The target was a molybdenum-pterin binding domain-containing protein from Actinomycetota, possibly a single domain of it.

Target sequence: MLVSTRNKIPARVVGITKGDATANVELDAAGLRLVAAITVEAADELGLREGSEVVALVKASDMMLAVDG

Starting minibinder sequence, 91 residues: SNYVRIILESRSGRRLVMEPAGESNEEIGEAGIRLMKLLMRMSPELRNRVIEMAIEVVRRARSEEELYERLARLVRRARRLLEEEEAAAAQ

The site offered two strand edges, around target R33 to A37 and M64 to A66, which paired with the binder's two strands. Binder helix 1 lay against target N7, I9, L32, V58 and A60, while helix 2 reached target V67. All structures and outcomes here were computed rather than measured, so each verdict on binding is a prediction from a modeled interface.

## Variant 1: M40Y

Binder M40, in helix 1, rested against target I9, A29, A30 and L32. Replacing it with tyrosine was computed to be unfavorable. Y40 kept all these partners except I9, and binder L8 lost target L32, suggesting that a flexible side chain fitted this nonpolar patch better than a rigid ring.

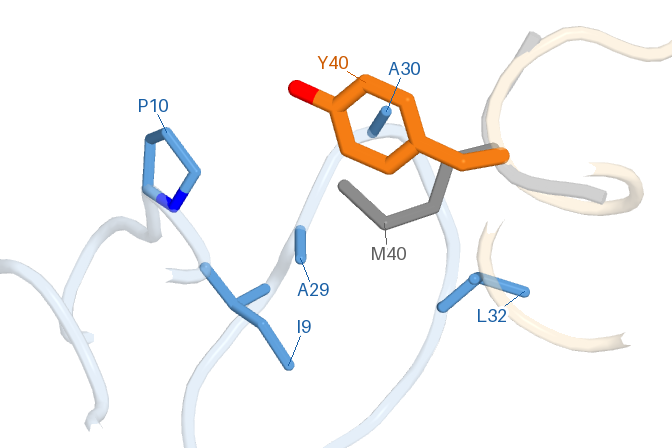
M40Y is shown with the old side chain gray, the new one orange, and target residues including I9, A29 and L32 blue. Here and below, any dashes link polar atoms that lie close in one sampled model; only those that persist from model to model count as bonds in the text.

## Variant 2: R5Y, R15K, M18Q

On the binder's strands, R5 paired with the backbone of target V35, R15 formed a salt bridge with target D68, and M18 touched target L65. Predicted affinity decreased sharply, and no reliable binding arrangement emerged. A polar glutamine may have suited L65 poorly, but its effect was not isolated.

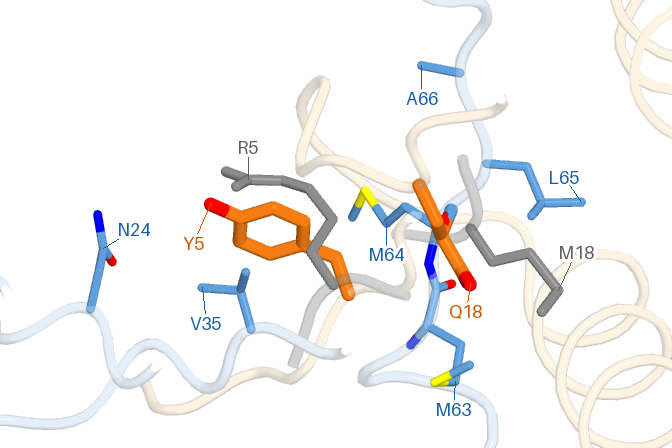
M18Q and R5Y are shown with target V35, M63 and L65.

## Variant 3: S1D, I28Y, R59L

Binder S1 grazed target A37, I28 in helix 1 grazed target L65, and R59 in helix 2 lay against target V67. This variant was a poorer predicted binder than the running best. D1 had no stable partner, Y28 reached target M64, and L59 kept V67. Binder L16 lost target L65, perhaps displaced by the bulky tyrosine.

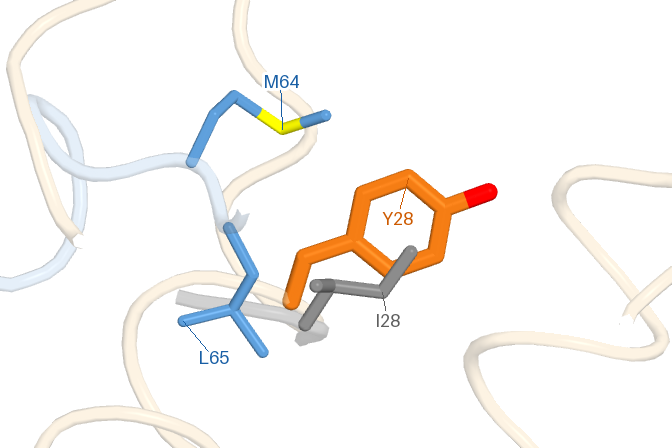
I28Y is shown with target M64 and L65.

## Variant 4: R5K, M18F, E30M

Binder R5 paired with target V35, M18 touched target L65, and E30 in helix 1 met target A60. Together, the mutations were computed to be unfavorable. Those contacts survived and F18 added target M63, but binder P20 lost M63 and binder V4 lost target A36. The ring may have gained its contact at a neighbor's expense.

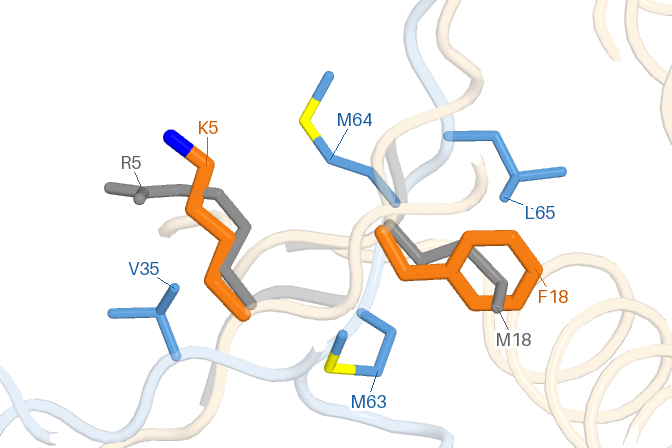
M18F and R5K appear with target V35, M63 and L65.

## Variant 5: L16A, V17A, E23K

In binder strand 2, L16 touched target L65 and V17 paired with target A66, while loop residue E23 brushed target M64. The variant was expected to be a much weaker binder, and it could not be placed reliably on the target. Adjacent alanines may have undermined the strand, since alanine buries less surface and favors helices.

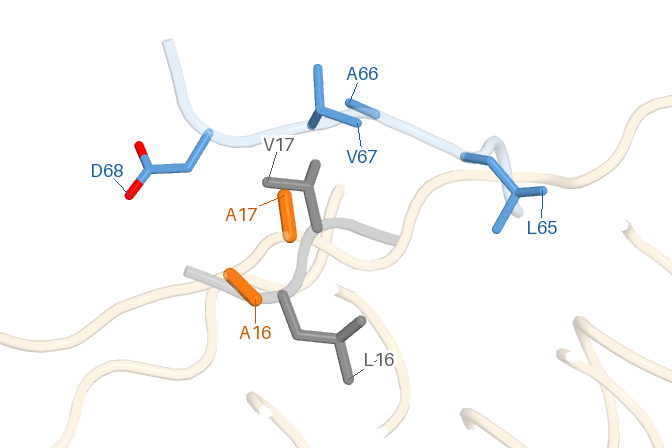
V17A and L16A appear with target L65 through D68.

## Variant 6: V4I, A21G, G22P

Binder V4, in strand 1, sat against target L34, A36 and V58. In the loop after strand 2, A21 bonded to the backbone of target D62 and touched target M64, while G22 had no lasting contact. Predicted affinity increased, making this the running best.

I4 additionally reached target A56, G21 kept only the backbone bond, and P22 grazed M64. Binder S24 gained target M63, while binder L16 lost target L65. A flexible glycine beside a rigid proline may have shaped the loop favorably, though no mutation was tested alone.

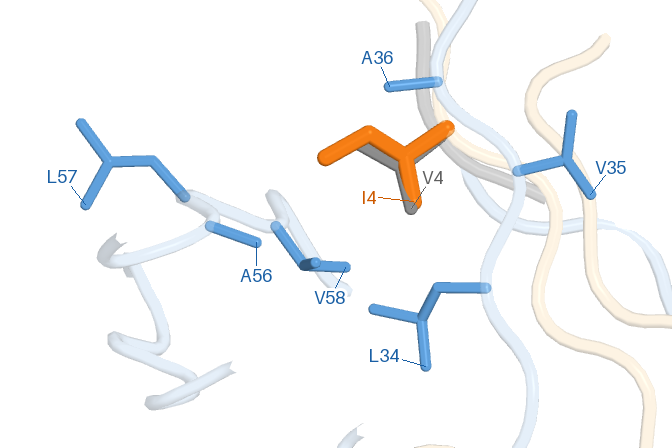
V4I is shown with target L34, A36, A56 and V58.

## Variant 7: E19Q, E30Q, R34D

Binder E19, in strand 2, paired with target M64. In helix 1, E30 touched target A60 and R34 had no stable partner. This variant was a better predicted binder and was carried forward.

Q19 kept its pairing, Q30 added a hydrogen bond to target N7, and D34 remained unengaged. Binder K37 gained target I9, although the binder's loop lost contacts at P20 and G21. An amide can both donate and accept hydrogen bonds, which plausibly suited N7, but Q30's contribution was not isolated.

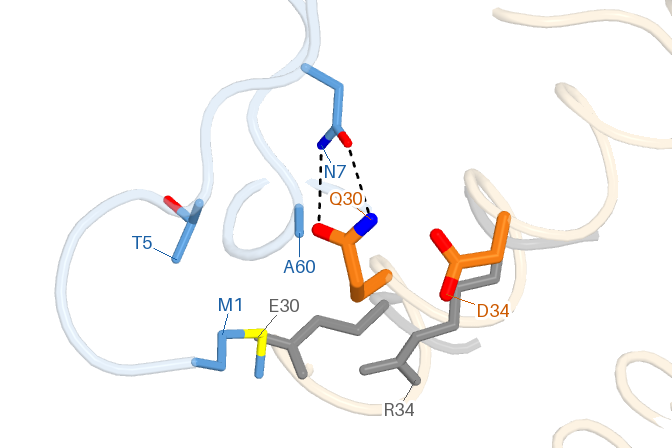
E30Q and R34D are shown with target T5, N7 and A60.

## Variant 8: P20A, E26K, M40Q

Binder P20 skimmed target D62 to M64, E26 in helix 1 touched target S61, and M40 covered the patch around target I9 and A29. The combination was computed to be strongly unfavorable, leaving no dependable model of the complex. Burying a polar amide at position 40 may have been costly, as may loosening the loop or reversing a charge.

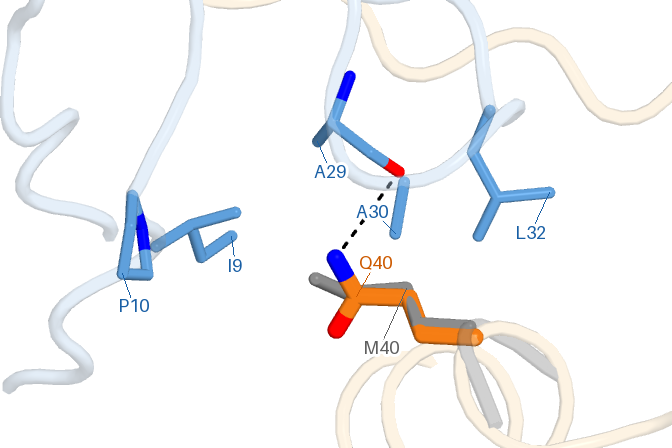
M40Q appears with target I9, A29, A30 and L32.

## Variant 9: E26D

Binder E26 lay against target S61. When it was shortened to aspartate, predicted affinity decreased. D26 still touched S61, so the contacts did not explain the result. Aspartate's lower helix propensity was one possible cause.

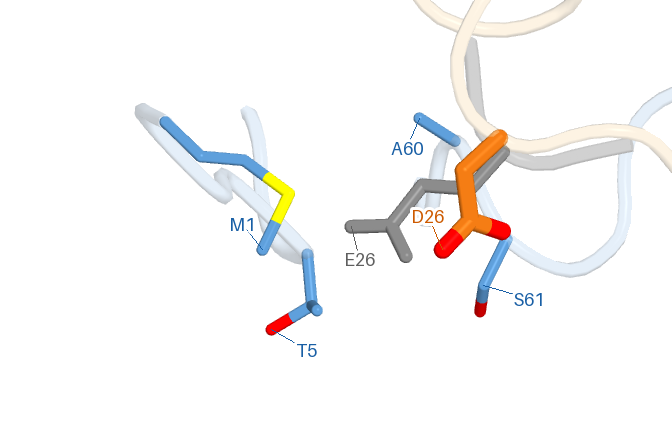
E26D is shown with target A60 and S61.

## Variant 10: Q30R, I33L, M40P

Along binder helix 1, Q30 bonded to target N7, I33 touched target N7, V58 and A60, and M40 covered its nonpolar patch. The result was a far poorer predicted binder. R30 and L33 both lost N7, P40 lost target I9 and A29, and binder R47 released target A30 and L32. Proline probably distorted the helix, though the other mutations could have contributed.

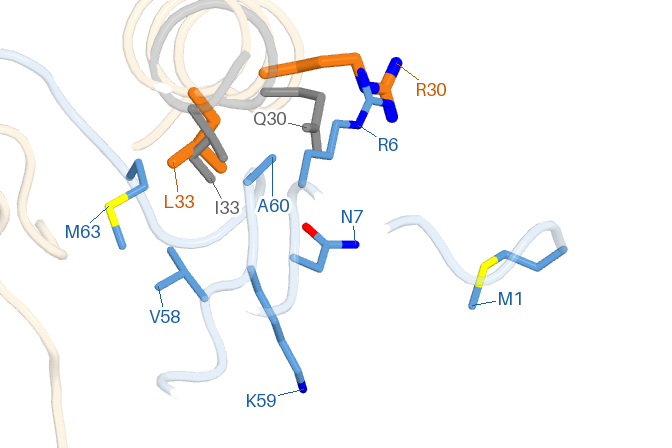
I33L and Q30R appear with target N7, V58 and A60.

## Variant 11: M36F

In the running best, binder M36 in helix 1 touched only target I9. Phenylalanine here was computed to be favorable and was kept.

F36 contacted target I9, A29, L32 and L34, suggesting that the ring filled a hydrophobic hollow more completely. Nearby, binder Q30 reached target R6, and binder D34 formed a salt bridge with it. Binder K37 exchanged target N7 and I9 for the backbone of target T5, while binder M40 lost L32. One mutation thus rearranged contacts along much of the helix.

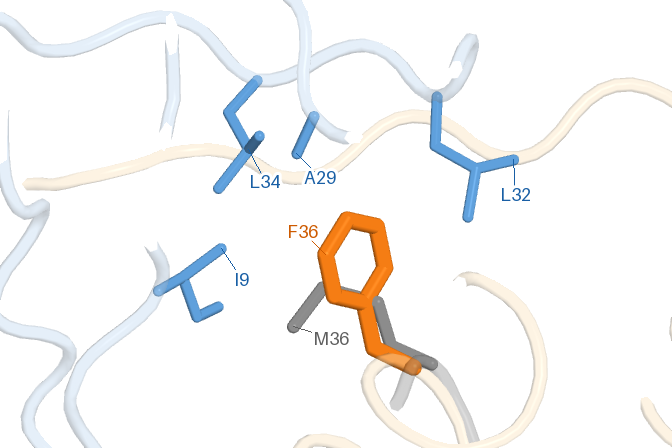
M36F is shown with target I9, A29, L32 and L34.

## Variant 12: E23H

Binder E23 made only glancing contact with target M64. Histidine left predicted affinity essentially unchanged, and the running best stood. H23 was equally peripheral, which probably explained the tolerance.

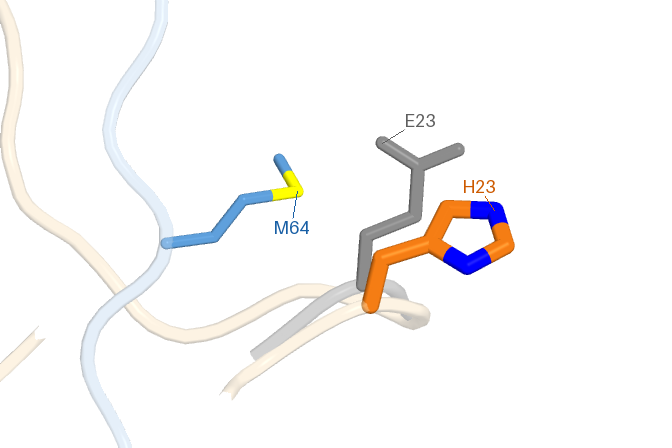
E23H appears with target M64.

## Variant 13: R15K

Binder R15 made a backbone hydrogen bond and a salt bridge with target D68, but also lay near the positive target R33. Lysine was computed to be about neutral and was not adopted. K15 kept only the backbone bond, so reduced repulsion may have offset the lost salt bridge.

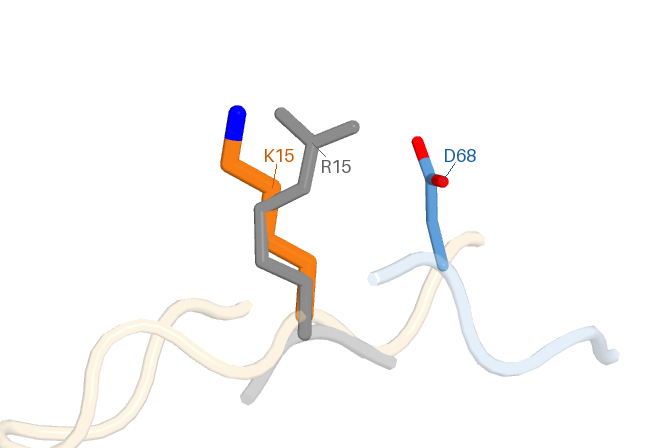
R15K is shown with target D68.

## Variant 14: I4V, Q19E, E23H

Binder I4 touched target L34, A36, A56 and V58, while Q19 paired with target M64 and E23 brushed it. With two starting residues restored and histidine added, the variant was expected to be a stronger binder and became the running best.

V4 gave up A56, while E19 and H23 kept their predecessors' contacts. Binder M18, P20 and P22 gained packing against target M63, D62 and M64, respectively, although binder R15 lost its salt bridge and binder S24 lost D62. The strand and loop may have settled more closely. The reversions suggested that I4 and Q19 had not been essential to the earlier gains.

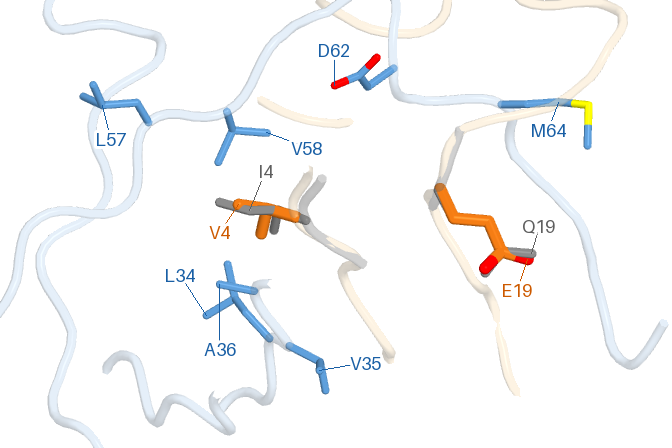
I4V and Q19E appear with target L34, A36, V58 and M64.

## Variant 15: M18R, E19D, I33F

Binder M18 touched target M63 and L65, E19 paired with target M64, and I33 sat against target V58, A60 and M63. Predicted affinity decreased greatly, and the binder's placement became uncertain. A charge against nonpolar residues, a poor strand former and an oversized ring were all plausible causes.

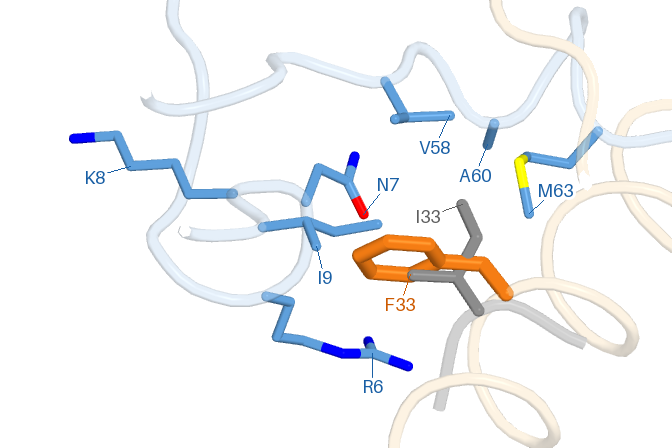
I33F is shown with target N7, V58, A60 and M63.

## Variant 16: E26L, G29T, D34E

In binder helix 1, E26 grazed target A60 and S61, G29 grazed target A60 and M63, and D34 formed the salt bridge with target R6. This variant was expected to be a far weaker binder.

L26 spread onto target L2, V3 and S4, and T29 bonded to the backbone of A60 and pressed against target M63 and M64. However, binder E34 and Q30 lost R6, and binder P20 and P22 lost their packing. Added bulk may have shifted the helix, creating contacts at the cost of more useful ones.

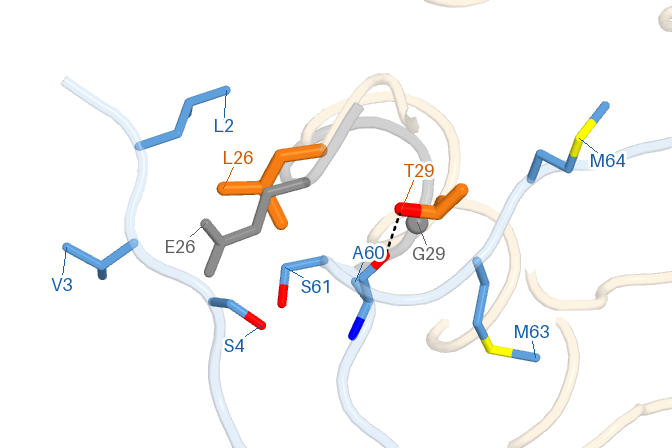
E26L and G29T appear with target L2, V3, S4, A60 and M63.

## What the predictions favored

Variant 14 was the best overall and a far better predicted binder than the start. It carried A21G, G22P, E23H, E30Q, R34D and M36F.

Final sequence: SNYVRIILESRSGRRLVMEPGPHSNEEIGQAGIDLFKLLMRMSPELRNRVIEMAIEVVRRARSEEELYERLARLVRRARRLLEEEEAAAAQ

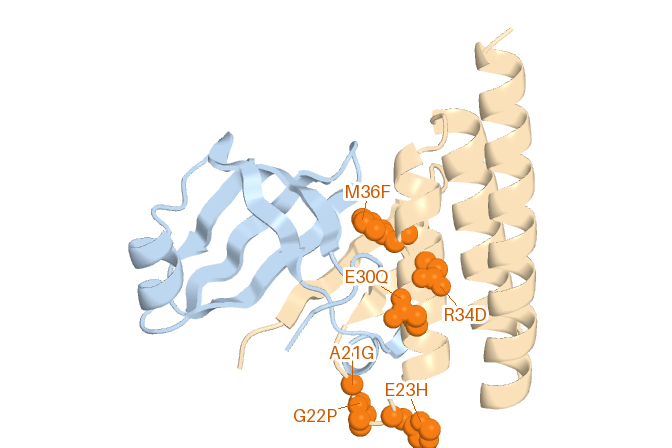
The final complex shows the target in pale blue and the binder in pale orange, with side chains that differ from the start as orange spheres.

The predictions favored a binder that paired with both target strand edges, through the backbones of binder positions 3, 5 and 7 and of 15, 17 and 19. Nonpolar binder V4, I6, L16 and M18 packed alongside, and helix 2 covered target V67. On helix 1, the favored pattern was an aromatic ring at 36, the only gain traced to a single mutation, between isoleucine at 33 and methionine at 40. Binder Q30 and D34 supplied an amide for target N7 and a negative charge for target R6, and the favored loop held glycine and proline at 21 and 22.

Binder positions 15 and 23 tolerated lysine and histidine, respectively, whereas the predictions disfavored tyrosine at 40 and aspartate at 26. Combined mutations argued, less certainly, against polar or charged residues at 18, alanines in strand 2, glutamine or proline at 40, and extra bulk at 29 or 33.